# Fitting a helical minibinder to an archaeal MobA-like protein

An exposed aromatic ring offers a binder greasy surface to bury, but covering it can also strip water from polar neighbors, which then need new partners. This site on an archaeal MobA-like NTP transferase domain-containing protein posed that problem. The target's F67, W77 and W134 lay among the acidic E66, E73 and D135 and the amides N69 and N80, with much of the surface formed by loops.

All structures and outcomes here were computational predictions, and none came from an assay.

Target sequence: MISMTTALIFAGGKSTRMGEDKSQMFGGVNRIIKQCKLSSVTRIITLCGDKSRMKMFDGEVWPDPEFCNSLVELVAWSINQIDDDVILIPCDAFNLQSTGIDALIQQGNCVPVDQQQQRQPLMARITNRSLINWDGGTINQLFSRFSNYQNSDLASQFANFNQNSDLSSHQ

Starting 74-residue binder: HRYDPRLAAILEEAAERIVELYRRARRSDDEEERERLERRARRLFNVFIIGQSVANGSPEAAERMIAALEELLA

This is the structural model for those sequences.
């Protein structure tokens, strides 16, 4: 039996820190889509934020619904739209490759850790929704019951790229 | 999975109310009112998202979620 996995790519975050859209940096979300296509992912959905951004991305693109007023609400809502198992991918996953995606897909519920041993909940692997803390107020709280996935060979792929401290105020 | 039509209808109503609450908050000049409206929206969203998560589950879970949403929307 083959378990189907949908990748949810979050590309709607407003990033003006570097005067550029993170969804377009380092090959952008379209590079991530290519890596998903090289992996065992069977469906790829990009959440693009405002509907005006839908044409920026290849493949299946969804605008963020207006009833989602935060990233945590968007993440929770988008997971509910998918019957498959899920992998979350943030648009600033500049090092993520198909090998890291495949490694996560082989896991049950988990959150990968990066080279600094920091959990990266926007790269969560979801195979059992009963452990999601649906009314968590942060992305980290949604997946607080998920175990860590530690793999030192792949940890550099699980970094998100924050070039200043302002990402911490986002959540 | 097949949604109970009543659950589907009330989830749609909840989604509309959440939008209305967030729009009112963004337009308000009063910070205390904005925070109150946002808290109401988040509370309704939390029950809404749980309602969606059990929509493919048991009829008993659907009944509980309909009742909870009716209470919040009243």
């Amino acid at each position: 039996m083959i378990s189907m996995t949908t990748a949810l790519i979050f590309a709607g975050g407003k990033s003006t820190r570097m005067g550029e859209d993170k969804s377009q940096m380092f090959g952008g979300v379209n590079r991530i889509i290519k890596q998903c296509k090289l992996s065992s992912v069977t469906r790829i959905i990009t959440l693009c934020g405002d509907k005006s951004r839908m044409k920026m991305f290849d493949g299946e693109v969804w605008p963020d619904p207006e009833f989602c007023n935060s990233l945590v609400e968007l993440v929770a809502w988008s997971i509910n739209q998918i019957d498959d198992d899920v992998i979350l991918i943030p648009c600033d996953a500049f090092n993520l490759q198909s090998t890291g995606i495949d490694a996560l897909i082989q896991q049950g519920n988990c959150v990968p850790v990066d080279q600094q041993q920091q959990r990266q909940p926007l790269m969560a692997r979801i195979t059992n929704r009963s452990l999601i803390n649906w009314d968590g107020g942060t992305i980290n709280q949604l997946f607080s019951r998920f175990s860590n996935y530690q793999n030192s060979d792949l940890a550099s792929q699980f970094a998100n790229f924050n070039q200043n401290s302002d990402l911490s105020s986002h959540q | 999975h097949r949604y109970d039509p009543r659950l589907a209808a009330i989830l749609e109503e909840a989604a509309e109310r959440i939008v209305e609450l967030y729009r009112r908050a963004r337009r308000s000049d009063d910070e205390e009112e904005r925070e109150r409206l946002e808290r109401r929206a988040r509370r309704l969203f939390n029950v809404f998202i749980i309602g969606q998560s059990v929509a493919n589950g048991s009829p008993e879970a659907a009944e509980r979620m309909i009742a909870a949403l009716e209470e919040l929307l009243a």

The binder met the site with its first two helices. Each design carried one or more swaps and was compared with the parent, meaning the best design up to that point.

## 1. I18A, V19S and R26A

Together, these helix 1 swaps were predicted to be severely damaging. In the parent, the binder's I18 and V19 lay against target F67, with V19 also touching target E66. Binder R26 formed a salt bridge to target E66 and a hydrogen bond to target N69.

The variant had no reliable pose, so its contacts could not be read. Smaller side chains presumably gave up both nonpolar cover for the ring and a counter-charge for the acid, although no single swap could be blamed. The starting design remained the parent.

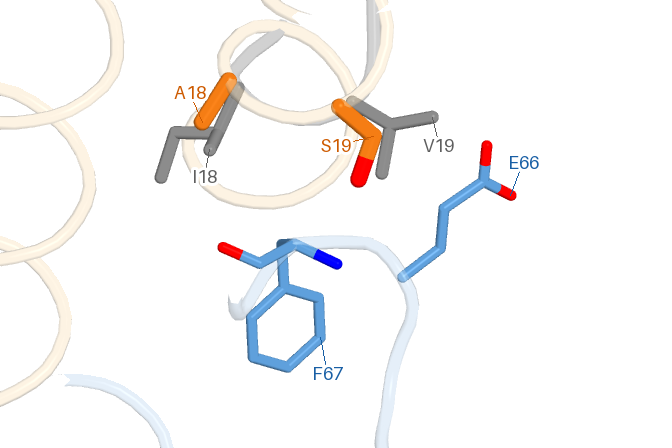
V19S and I18A are laid onto the parent's pose near target E66 and F67, with old side chains in gray, new ones in orange and target residues in blue. Throughout, dashed lines are the polar contacts of just the one model drawn; only those that persist from model to model count as bonds in the text.

## 2. Y22S, F45Y and I49Y

This design underperformed in silico by a wide margin. On the parent's helix 1, Y22 had rested on target N69 and hydrogen-bonded to target E73. On helix 2, F45 had met target C68 and E73, while I49 sat among target A76, W77 and W134.

The variant adopted a different pose. Its S22 touched target M25, Y45 lay by target F26, F94, N95 and F161, and Y49 hydrogen-bonded to target D114. Losing one ring while adding bulk and hydroxyls elsewhere may have spoiled the original fit, and the new contacts evidently did not compensate. The swaps were discarded.

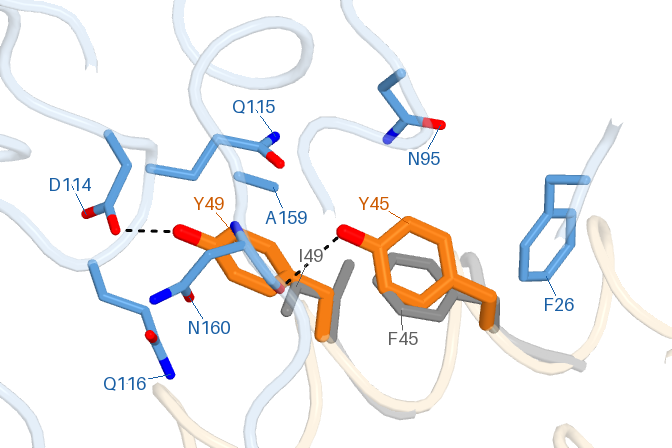
I49Y and F45Y are shown with the old binder laid onto the new pose, near target F26, N95, D114, Q116 and N160.

## 3. Q52N

The helix 2 swap Q52N was predicted to destabilize the complex greatly. The binder's Q52 had packed against target N80, whereas N52 only grazed it. Asparagine keeps the amide but is one methylene shorter, so reach probably mattered. It also suits helices less well than glutamine, which may have added to the cost. Q52 was kept.

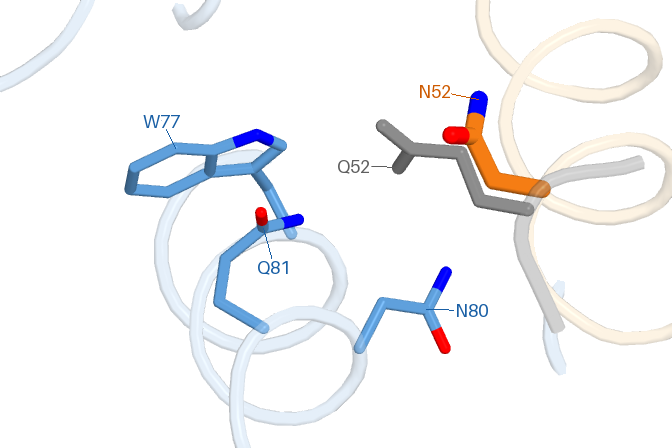
Q52N is shown beside target W77, N80 and Q81.

## 4. Y22R

Y22R, in helix 1, was predicted to be advantageous. The binder's tyrosine had offered target E73 a neutral hydrogen bond. Arginine replaced this with a salt bridge, kept the packing on target N69 and added a hydrogen bond to the backbone of target F67. Binder F45 also gained contact with F67.

Arginine's long chain ends in a positive group with several hydrogen-bond donors. Serving both an acid and a loop backbone at once probably explained the gain. This design became the parent.

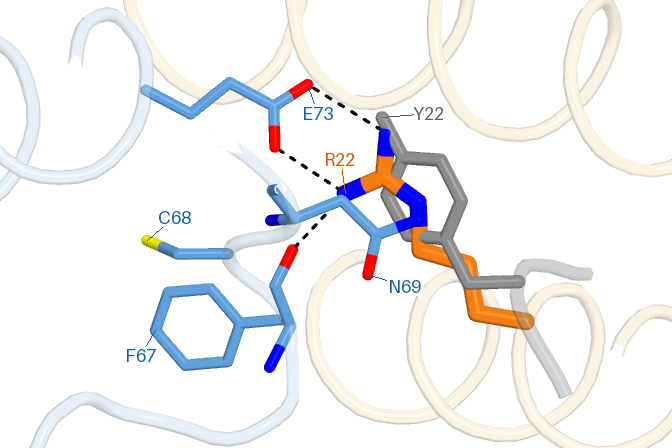
Y22R is shown with target F67, C68, N69 and E73.

## 5. V19Y, R23M and F45L

This combination was predicted to be highly damaging. In the parent's helix 1, V19 touched target E66 and F67, and R23 paired with the E66 charge. From helix 2, F45 spanned target F67, C68 and E73.

No dependable pose emerged for the variant. Tyrosine may have crowded a space suited to valine, methionine could not form a salt bridge, and leucine lacked the broad face of a ring. These possibilities could not be separated, and none of the swaps was retained.

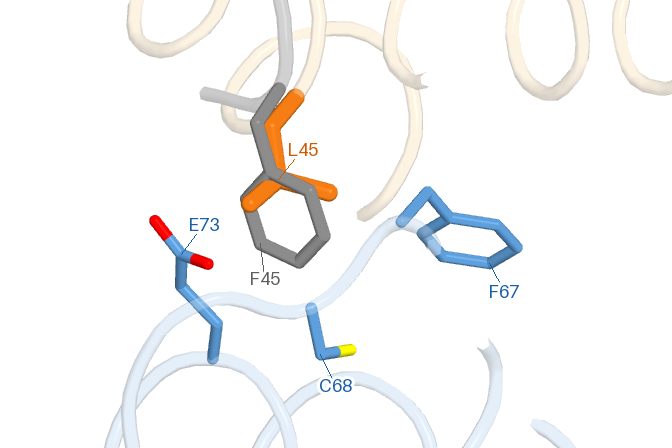
F45L is shown near target F67, C68 and E73.

## 6. A15K, R42K and I49L

With these swaps, the binder badly underperformed its parent in silico. On helix 1, K15 touched target F67 as alanine had. On helix 2, K42 formed a salt bridge with target E73, which R42 had scarcely reached. L49 kept the packing on target A76 and W77 and the backbone hydrogen bond to target N80, but lost target W134.

Leucine branches farther from the backbone than isoleucine, which might explain that loss. Lysine beside the target's phenyl ring might also have been costly to desolvate. Whatever the cause, a new salt bridge did not rescue the design, and the parent stood.

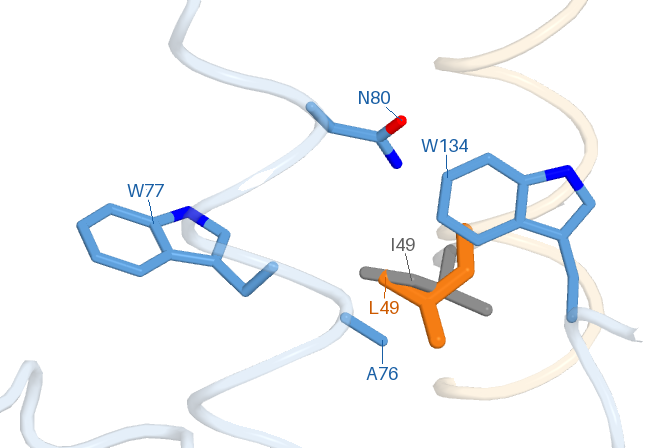
I49L is shown among target A76, W77, N80 and W134.

## 7. Q52S

Q52S was predicted to destabilize the complex. Like asparagine, serine at this helix 2 position made only marginal contact with target N80, supporting the inference that glutamine's length was useful. The penalty was smaller than for asparagine, a difference the contacts did not explain. The parent kept Q52.

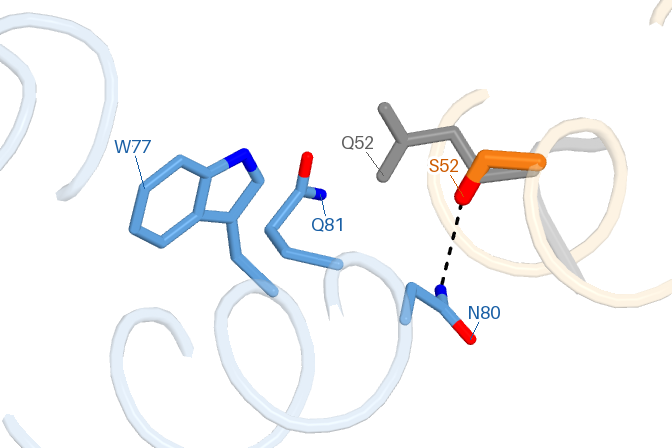
Q52S is shown near target W77, N80 and Q81.

## 8. H1M

H1M was predicted to be tolerated, with essentially no change. Neither histidine nor methionine at the binder's N-terminus held a steady contact with the target, so the more hydrophobic side chain probably had nothing to bury against. The swap was not carried forward.

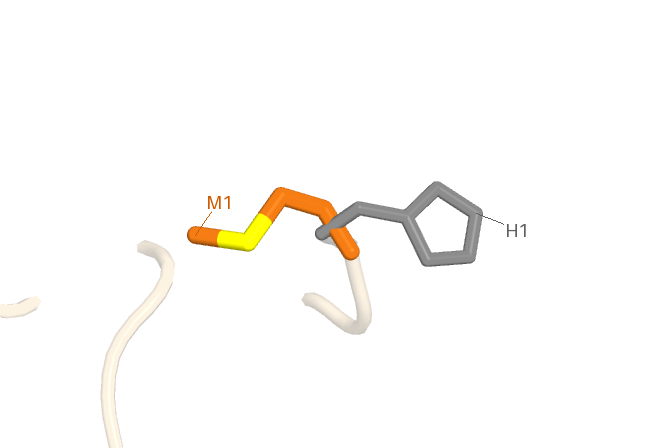
H1M is shown with no target residue close enough to draw.

## 9. S53A

In silico, S53A performed about as well as the parent. Both serine and alanine at this helix 2 position packed on target W134. The hydroxyl therefore seemed dispensable, with a methyl group enough to meet the indole ring. The parent was unchanged.

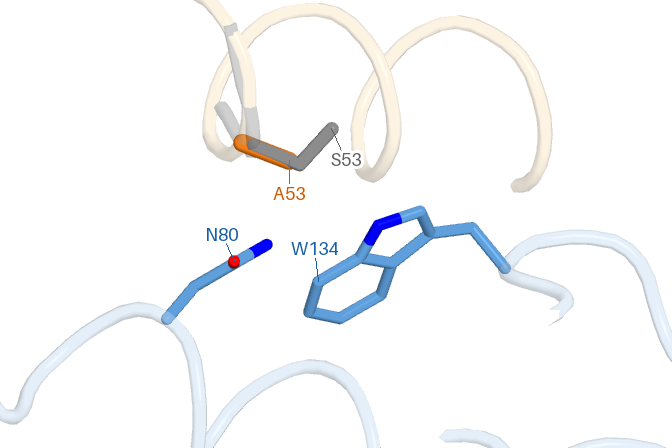
S53A is shown beside target N80 and W134.

## 10. N46V, S53A and A61E

This design outperformed the parent in silico. On helix 2, N46 had touched target D135 in the starting model but had no steady contact in the current parent, whereas V46 packed against it. A53 kept serine's contact with target W134. On helix 3, neither A61 nor E61 engaged the target.

Other binder residues gained contacts too. R42 formed a salt bridge with target E73 and a hydrogen bond to the backbone of target G136, while I50 reached target W134. Valine may have helped seat helix 2 against this target loop. However, N46V was never tried alone, and although S53A had been neutral by itself, the gain could be credited only to the group. All three swaps passed into the new parent.

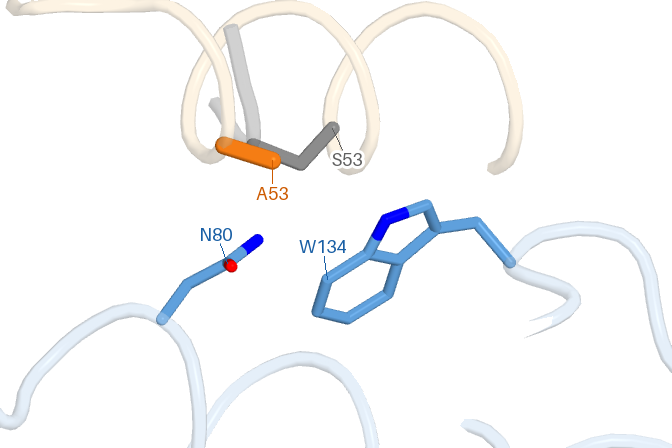
S53A is shown with target N80 and W134.

## 11. A53L

Enlarging this helix 2 residue through A53L was predicted to be damaging. Leucine kept alanine's contact with target W134 and also reached target N80. Its binder neighbors, however, lost contacts: F48 with target W77, I49 with target A76, and I50 with target W134.

The larger side chain probably propped the helix away from the surface. Since both serine and alanine had fitted, the position appeared to need a small residue, and A53 stayed.

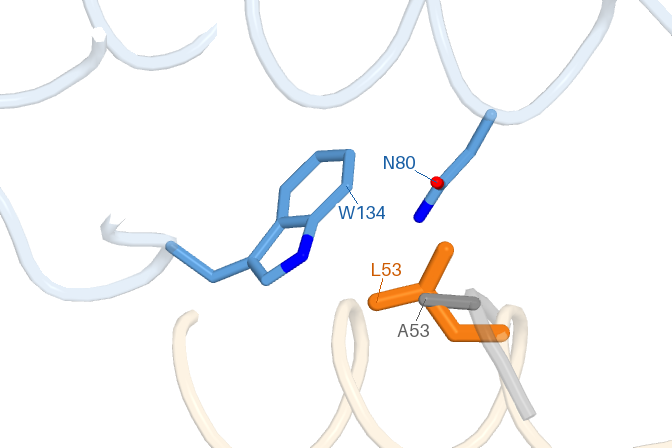
A53L is shown next to target N80 and W134.

## 12. F48Y

The F48Y design underperformed in silico. From helix 2, the binder's F48 had touched both target F67 and W77, while tyrosine retained only F67. The added hydroxyl gained no hydrogen bond to the target, so it may have been costly to bury or have nudged the ring aside. Phenylalanine was retained.

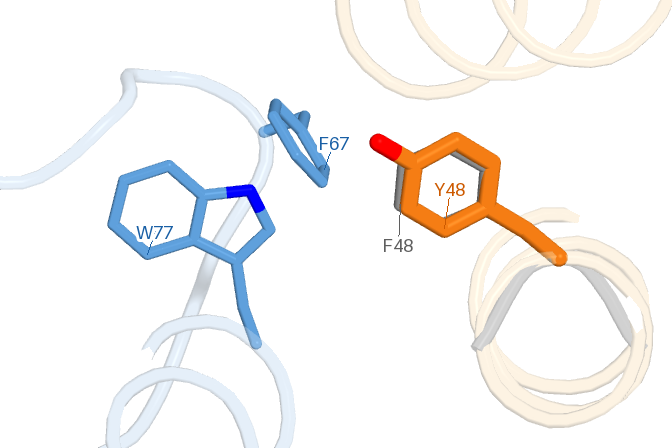
F48Y is shown with target F67 and W77.

## 13. I49V

I49V, in helix 2, was predicted to be tolerated, leaving the design about level with its parent. Valine no longer packed on target A76 or W77, and binder F45 lost its contact with target F67. Yet V49 still touched target W134 and kept the backbone hydrogen bond to target N80.

Valine shares isoleucine's branching at the beta carbon, which may have preserved the more useful packing. The leucine variant had instead lost W134, though its accompanying swaps made that comparison only suggestive. The parent kept I49.

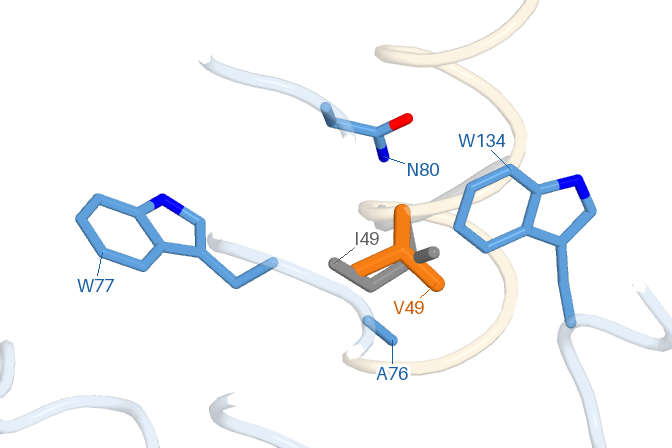
I49V is shown among target A76, W77, N80 and W134.

## 14. Y3I

Y3I made no appreciable difference in silico. Neither residue, in the binder's N-terminal loop, made steady contact with the target. Binder F48 nevertheless lost its contact with target W77 at no evident cost, so the same loss was probably not the whole explanation for the F48Y result. The swap was not adopted.

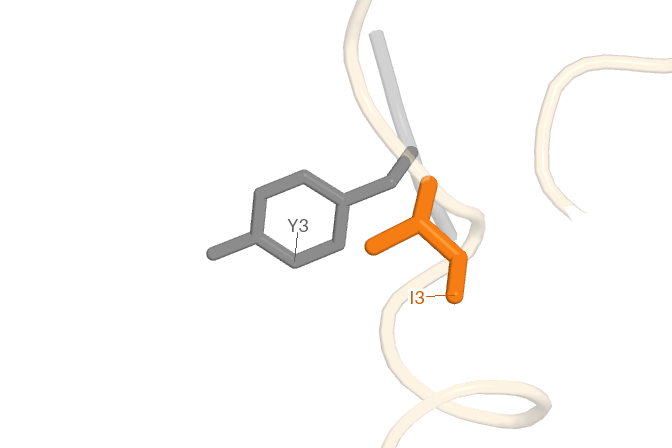
Y3I is shown without target residues, as none lies close enough.

## 15. F45V

F45V was predicted to destabilize the complex severely. The helix 2 phenylalanine had spanned target F67, C68 and E73, but valine reached only E73. The losses spread through the binder: A15 left target F67, R26 lost its salt bridge to target E66, and F48 left target W77.

This single swap suggested that the large ring helped seat both helices. The earlier tyrosine and leucine variants were consistent with that reading, although both included other swaps. F45 was kept.

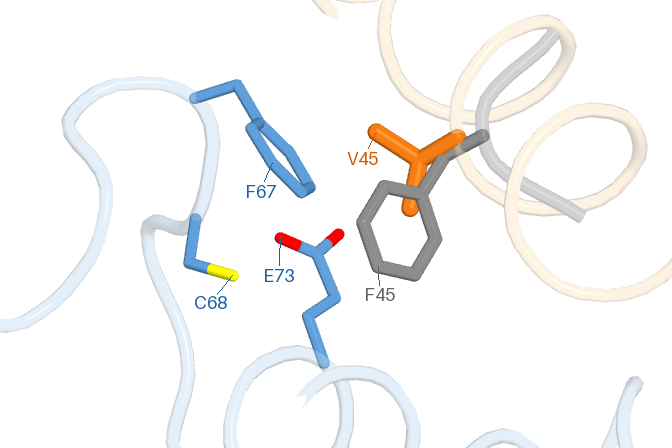
F45V is shown near target F67, C68 and E73.

## The resulting binder

The best overall was design 10, carrying Y22R, N46V, S53A and A61E. It far outperformed the starting binder in silico, and its interface was predicted with confidence.

Final sequence: HRYDPRLAAILEEAAERIVELRRRARRSDDEEERERLERRARRLFVVFIIGQAVANGSPEEAERMIAALEELLA

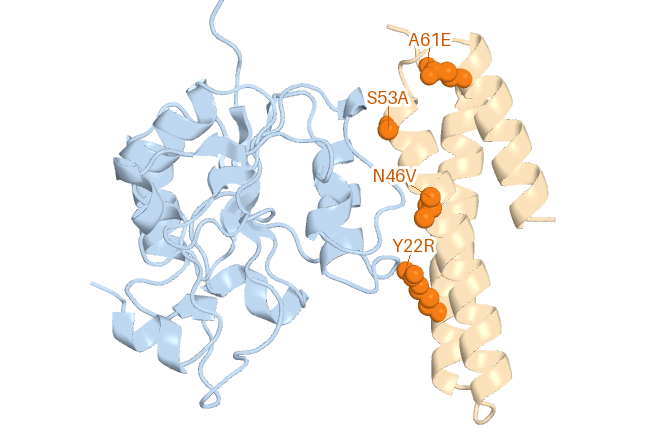
The final complex is shown with the target in pale blue, the binder in pale orange and side chains that differ from the start as orange spheres.

## What this target wants from a binder

The predictions favored nonpolar cover for the target's aromatic residues. Around target F67, the binder supplied A15, I18, V19, F45 and F48, with single swaps supporting phenylalanine at both 45 and 48. At target W134, they favored isoleucine or valine at binder position 49 and a small residue at 53, with I50 alongside and V46 against target D135. Glutamine at 52 provided the reach to target N80.

They also favored positive partners for the target's acids. Binder R22 and R42 paired with target E73 and hydrogen-bonded to loop backbones, while R23 and R26 paired with target E66. Of these arginines, only R22 was supported by an isolated swap.

The predictions argued against shrinking binder residue 45 or 52, adding a hydroxyl at 48, or putting bulk at 53. Combined swaps that altered the helix 1 contacts with target E66 and F67 also fared poorly, while those at binder positions 1 and 3 offered no predicted benefit.